A phenylalanine on a β-strand marks this site, flanked by loops rich in nonpolar residues and a helix bearing a tyrosine and two arginines. The target is a DUF2116 family Zn-ribbon domain-containing protein from Belliella, and the design is a 70-residue helical minibinder.

Target sequence: MIIEKRYCKKCNEPIYGRSDKVFCDDGCRNAYNNIHRKETNDCVVKIYKQLRLNRKILEKIYTGGVGNVRVPRNKMLKLGYNFLYLTNFQVDYKGDQYEYCFDYGYLVLDKDWVLVVKDMFE

Starting binder: DDDIDFLRRFLDRARRRARRSRRGRRLLRRIERIGARLSERSRLKLFLALFHRFIRMARDNGDADLAFFQ

A model of the two together, with the target as the first chain:
């Protein structure tokens, strides 16, 4: 009877022995675990950097005006804003949607415009 | 460090609001488990990253009940 072969998670070579064996040796196990830890850390750092950049963009726009500031979404994109990154959102009783990166955010006005706001309760 | 103090204050608010829901409490337990051996700076950034994904998923699904007001 030929059983299905199992393959090392790191090097993808066949492994033999105990059914719970996942790596061909300790070297492959250590290398895989090191790569996995690095990938996780890189992801966390990327998210943090983008959220901080988003906040910096909103802060600059807000402080450059008087009160809340209307801006085109396209201008925010050109400055490096990434609308996929936020730390909070809310929809008020009128259906108005606010999205925040920390203590700065925007109200969605339409598909082309936003109103940059500051969270006064931080 | 102003950056860490800022992040700590934000995440304290986020933690209090996350406790309001079963999904939020599950998220907090996961963050505590994963971050138990990390420095404070690393724990705060991990918390932010996981919280960001939680909020983004709630927004993408239209689940306004999981959002919190500031």
């Amino acid at each position: 009877m030929i059983i299905e072969k199992r393959y090392c998670k790191k090097c993808n070579e066949p492994i033999y022995g105990r059914s719970d064996k996942v790596f061909c040796d300790d070297g492959c196990r250590n290398a895989y675990n090191n790569i996995h830890r690095k990938e996780t850390n890189d992801c966390v750092v990327k998210i943090y950097k983008q959220l901080r950049l988003n906040r910096k963009i909103l802060e600059k726009i807000y402080t450059g005006g008087v009160g809340n500031v209307r801006v085109p979404r396209n201008k925010m994109l050109k400055l490096g804003y990434n609308f996929l990154y936020l730390t909070n959102f809310q929809v008020d009783y009128k259906g108005d949607q606010y999205e925040y990166c920390f203590d700065y955010g925007y109200l969605v006005l339409d598909k082309d415009w936003v109103l940059v706001v500051k969270d006064m309760f931080e | 460090d102003d950056d860490i103090d800022f992040l700590r204050r934000f995440l304290d608010r986020a933690r209090r609001r996350a406790r309001r829901s079963r999904r939020g409490r599950r998220l907090l337990r996961r963050i505590e488990r994963i971050g138990a051996r990390l420095s404070e700076r690393s724990r705060l950034k991990l918390f932010l990253a996981l919280f960001h994904r939680f909020i983004r998923m709630a927004r993408d699904n239209g689940d306004a009940d999981l959002a919190f007001f500031q």

Every structure here is modelled, and every binding outcome is predicted from those models rather than measured. Each round mutates the template, the best binder so far.

## Round 1: positions 3, 45, 46

The mutations are D to E at position 3, K to L at 45 and L to T at 46. Binder D3 forms a salt bridge with target R52, K45 rests on target Y48, and L46 grazes target V44.

With these mutations, predicted affinity rises, and this becomes the template. E3 keeps the bridge and adds packing and a hydrogen bond to target Y48, which L45 also contacts. Glutamate's longer reach may help, though its contribution is not isolated.

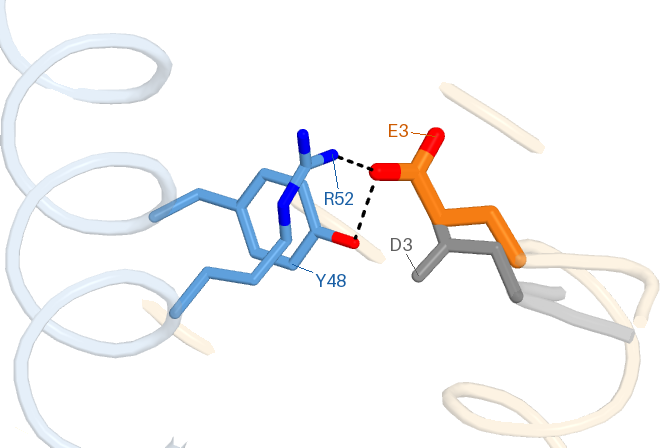
D to E at position 3 beside target Y48 and R52, with the old side chain gray, the new orange and target residues blue. Throughout, dashed lines are the polar contacts of just the one model drawn; the text follows the consensus of the predictions, so the two can differ.

## Round 2: positions 6, 10, 53, 58

This round changes F to P at position 6, F to Y at 10, R to I at 53 and A to D at 58. Both phenylalanines lie against target F102, R53 brushes target I47, and A58 meets target F89.

Carrying these, the binder is predicted to bind far worse than the template. No reliable pose emerges; proline may disrupt the first helix.

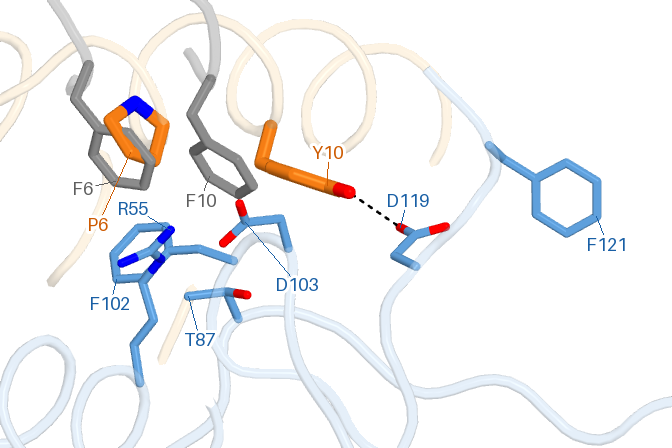
F to Y at position 10 and F to P at 6, with target R55, T87 and F102.

## Round 3: positions 10, 13, 45, 68

Next come F to Y at positions 10 and 68, R to Q at 13 and L to R at 45. F10 contacts target T87 and F102, R13 target F121, and L45 target Y48; F68 skims target N88.

This binder is expected to grip the target worse. Y10 gains a hydrogen bond to target T87, but R45 leaves target Y48 and binder E3 loses its hydrogen bond there, possibly outweighing the gain.

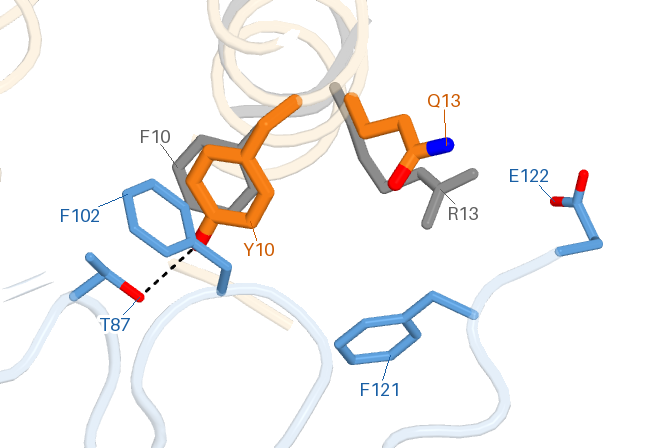
F to Y at position 10 and R to Q at 13, with target T87, F102 and F121.

## Round 4: three tyrosines

The mutations are I to Y at position 55, A to Y at 58 and R to Y at 59. All three original residues touch target F89. I55 spans target L86 through F89, while R59 bonds to target E99 and the F83 backbone.

Checked in silico, this looks like a large downgrade. Y55 covers less of the strand, Y58 makes no lasting contact, and Y59 trades the salt bridge for hydrogen bonds. Three rings probably fit poorly here.

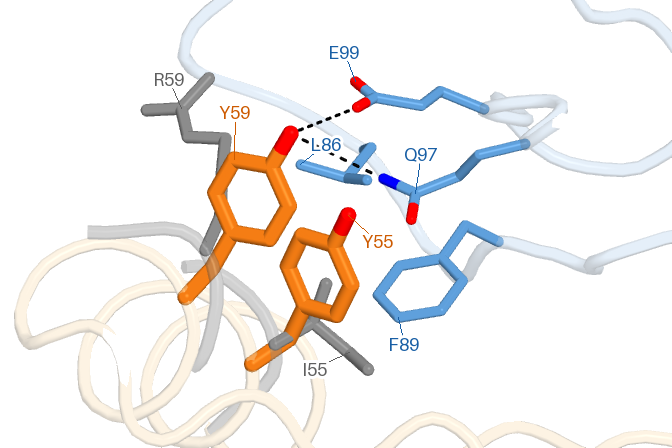
R to Y at position 59 and I to Y at 55, the old binder overlaid on the new pose, with target L86, F89, Q97 and E99.

## Round 5: three arginines

Here the changes are R to Q at position 13, R to M at 53 and R to L at 59. R13 touches target F121, R53 brushes target I47, and R59 engages target F83, L86, F89 and E99.

Predicted affinity afterward: reduced. M53 settles against target I47, but L59 retains only target L86. Losing the polar bonds of R59 is a plausible cost.

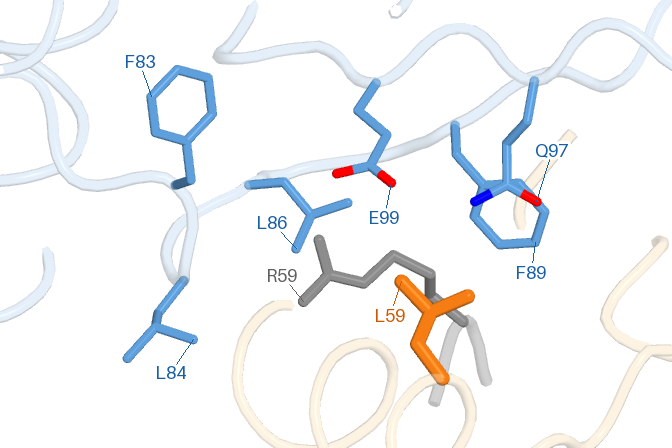
R to L at position 59, with target F83, L86, F89 and E99.

## Round 6: positions 23, 53, 55, 64

This round brings R to A at position 23, R to E at 53, I to L at 55 and A to H at 64. R23 is off the interface, R53 grazes target I47, I55 spans target L86 through F89, and A64 meets target V91.

With these mutations, computed affinity falls. L55 holds only target T87 and F89, suggesting that leucine's shape suits the strand less well.

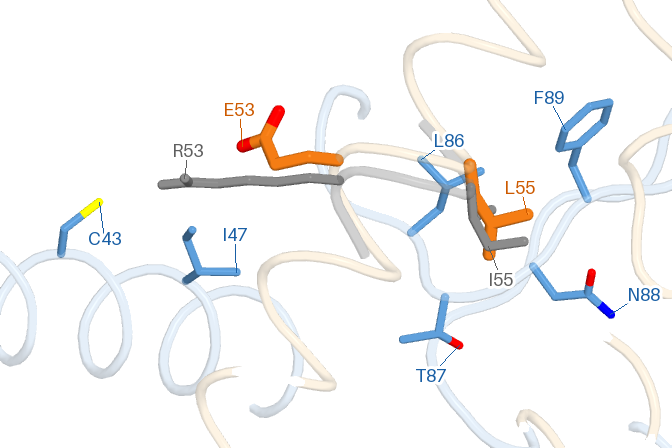
I to L at position 55 and R to E at 53, with target I47 and L86 through F89.

## Round 7: positions 45, 53, 55, 67

The mutations are L to Y at position 45, R to Q at 53, I to Q at 55 and A to S at 67. L45 touches target Y48, R53 skims target I47, and I55 and A67 share target F89.

Carrying these, the binder is predicted to bind like the template, which stays. Q55 follows target T87 through F89 and hydrogen-bonds to the latter's backbone, so a polar side chain seems tolerable there.

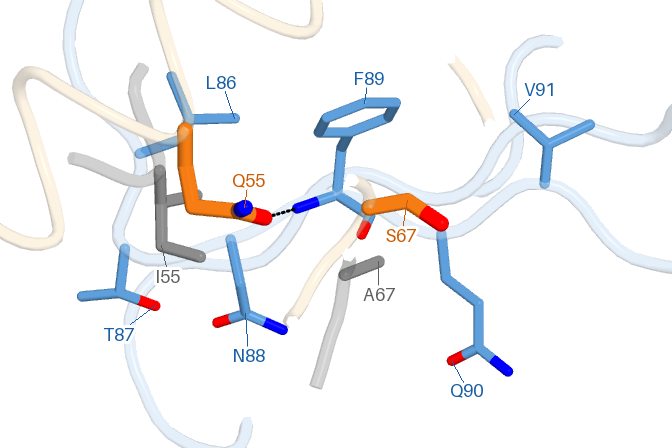
I to Q at position 55 and A to S at 67, with target T87 through Q90.

## Round 8: positions 3, 7, 68

Next are E to D at position 3, L to D at 7 and F to A at 68. E3 and L7 both contact target Y48, while F68 brushes target N88.

This binder's modelled grip is far worse. D3 keeps only its bridge to target R52. D7 bonds to target Y48 and R52, but placing a charge where leucine packed may cost more than those bonds return.

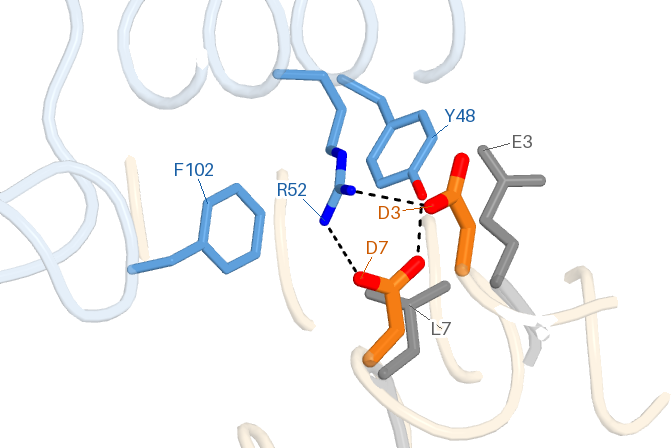
L to D at position 7 and E to D at 3, with target Y48, R52 and F102.

## Round 9: positions 51, 55, 56, 67

This round changes F to L at position 51, I to M at 55, R to V at 56 and A to N at 67. F51 grazes target T87, I55 spans target L86 through F89, R56 contacts target L84 and L86, and A67 meets target F89.

Checked in silico, this looks like an upgrade, and it becomes the template. M55 lies along target T87 through F89, and V56 keeps target L86. Binder N67 and Q70 hydrogen-bond to the backbones of target F89 and V91, respectively. A better anchored tail may explain the gain, though the mutations cannot be credited separately.

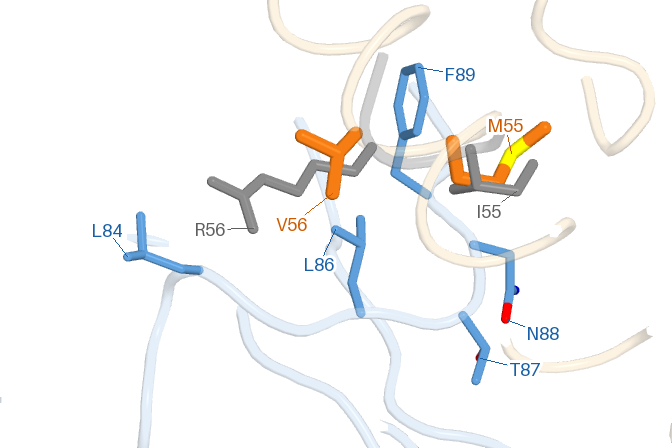
I to M at position 55 and R to V at 56, with target L84 and L86 through F89.

## Round 10: positions 32, 42, 53

The mutations are E to D at position 32, S to E at 42 and R to E at 53. E32 and S42 make no lasting contact, and R53 only skims target I47.

Predicted affinity afterward: about unchanged, so the template stays. E42 forms a salt bridge with target R37, perhaps too peripheral to matter.

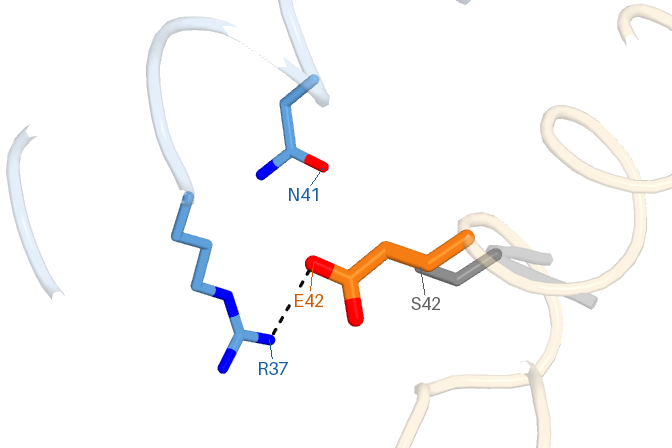
S to E at position 42, with target R37 and N41.

## Round 11: positions 7, 10, 55, 67

Here come L to Y at position 7, F to M at 10, M to A at 55 and N to Y at 67. L7 and F10 share target F102, while M55 and N67 share target F89.

With these mutations, predicted affinity falls sharply. M10 loses target T87, A55 reaches only target L86, and Y67 bonds to the backbone of target T87 instead of F89. Thinner packing along the strand probably contributes.

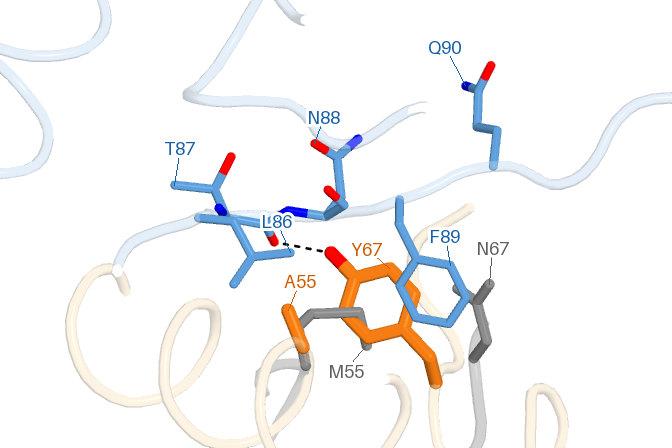
M to A at position 55 and N to Y at 67, with target L86 through Q90.

## Round 12: positions 7, 45, 55

The changes are L to Y at position 7, L to M at 45 and M to R at 55. Both leucines touch target Y48, and M55 covers target T87 through F89.

Carrying these, the binder is expected to bind far worse than the template. Without a dependable pose, contacts cannot explain this, though burying a charge at 55 could be costly.

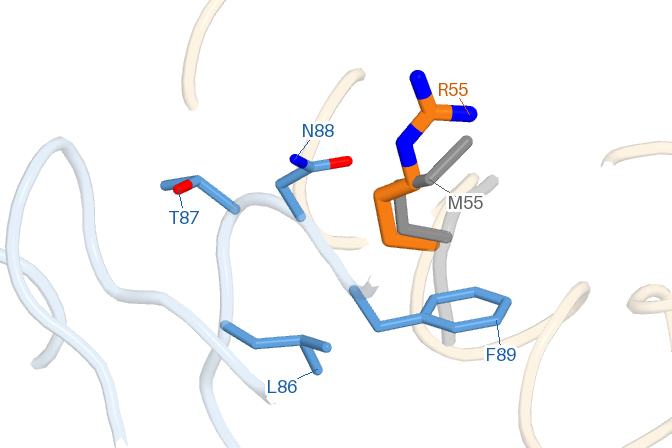
M to R at position 55, with target L86 through F89.

## Round 13: positions 35, 56, 67

This round brings G to I at position 35, V to R at 56 and N to S at 67. G35 is off the interface, V56 touches target L86, and N67 bonds to the target F89 backbone.

This binder is predicted to grip worse. R56 regains target L84, but binder S67 and Q70 both lack the template's backbone hydrogen bonds, suggesting a loosened tail.

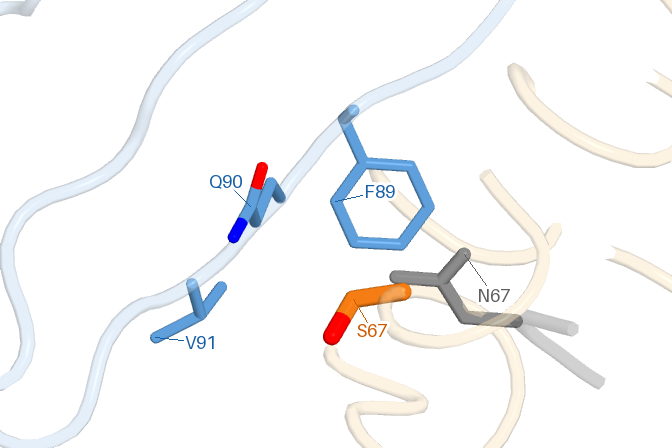
N to S at position 67, with target F89, Q90 and V91.

## Round 14: positions 3, 10, 56, 58

The mutations are E to R at position 3, F to Y at 10, V to L at 56 and A to L at 58. E3 engages target Y48 and R52, F10 target T87 and F102, V56 target L86, and A58 target F89.

Checked in silico, this looks like a downgrade. Y10 again bonds to target T87, but R3 cannot pair with target R52, and binder L58 and N67 lose target F89. Either loss could be responsible.

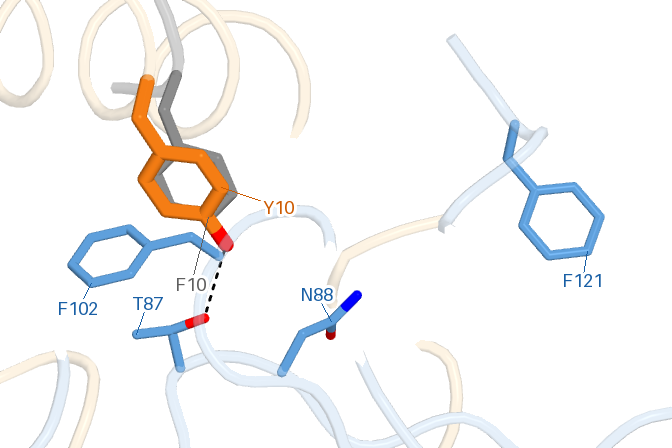
F to Y at position 10, with target T87 and F102.

## Round 15: positions 48, 49, 52, 59

Next are L to F at position 48, A to I at 49, H to Y at 52 and R to V at 59. Binder L48 nestles among target Y48, L51 and F102, and A49 meets target V44. H52 bonds to the target L86 backbone, and R59 pairs with target E99.

Predicted affinity afterward: greatly reduced. No trustworthy pose results; three enlarged side chains may crowd the interface.

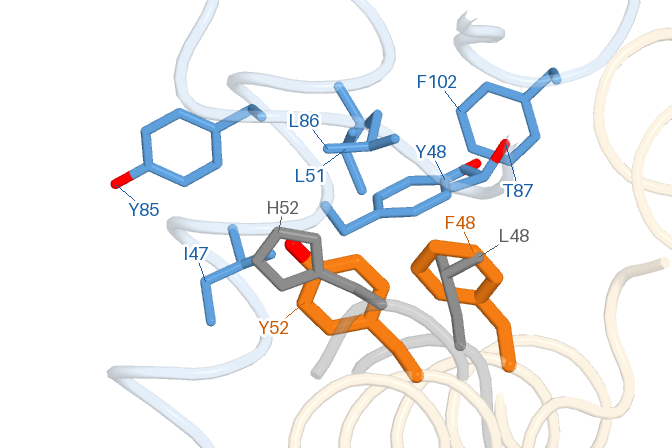
H to Y at position 52 and L to F at 48, with target I47, Y48, L51, Y85 and F102.

## Round 16: positions 3, 53, 55, 58

This round changes E to Q at position 3, R to Q at 53, M to L at 55 and A to V at 58. E3 holds target Y48 and R52, R53 brushes target I47, and M55 and A58 share target F89.

With these mutations, computed affinity falls steeply. Q3 loses the salt bridge, L55 misses target N88, and binder N67 leaves target F89. Both ends of the interface appear to suffer.

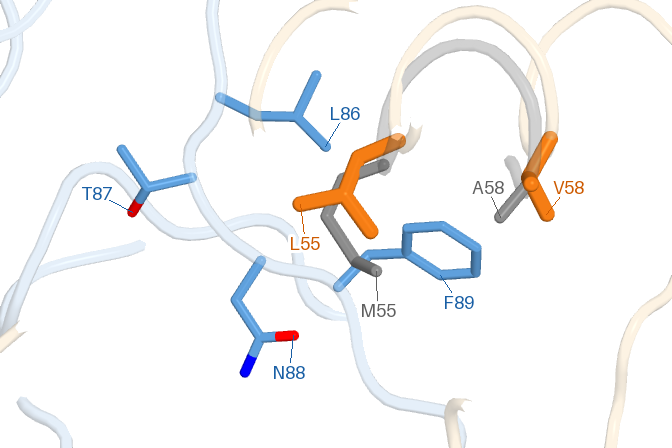
M to L at position 55 and A to V at 58, with target L86 through F89.

## What the predictions favor

The best design is the round 9 template, which carries the mutations of rounds 1 and 9. Its interface is modelled with confidence, and it is predicted to bind far better than the start.

Final binder: DDEIDFLRRFLDRARRRARRSRRGRRLLRRIERIGARLSERSRLLTFLALLHRFMVMARDNGDADLNFFQ

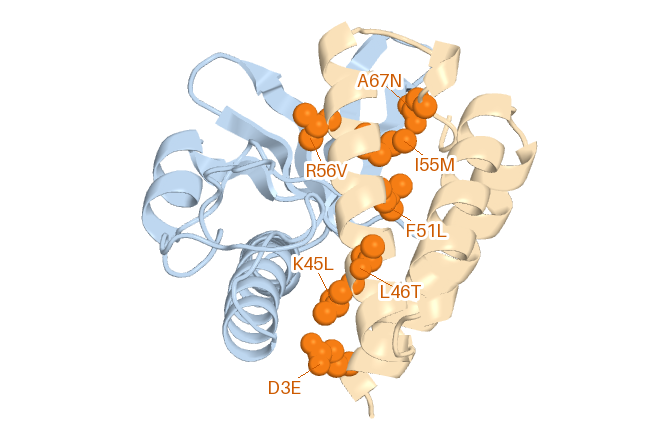
The final complex, with the target pale blue, the binder pale orange and side chains that differ from the start as orange spheres.

Because mutations come in groups, preferences at single positions are inferences. Around target Y48, R52 and F102, the predictions favor glutamate at binder position 3, phenylalanines at 6 and 10, and leucines at 7, 45 and 48. Between this patch and the strand, the best design retains a small A49 and a hydrogen-bonding H52.

Around target F89, they favor a side chain at binder position 55 that covers target T87 through F89, as methionine, isoleucine and glutamine do. They also favor alanine at 58, arginine at 59 to pair with target E99, and asparagine at 67 to bond with the strand's backbone.

They disfavor designs with proline in the first helix, aspartate at 7, no acid at 3, or added bulk at 48, 49, 52 and 58. An extra hydrogen bond or peripheral salt bridge does not guarantee better predicted binding, particularly when existing contacts with target Y48 or F89 are lost.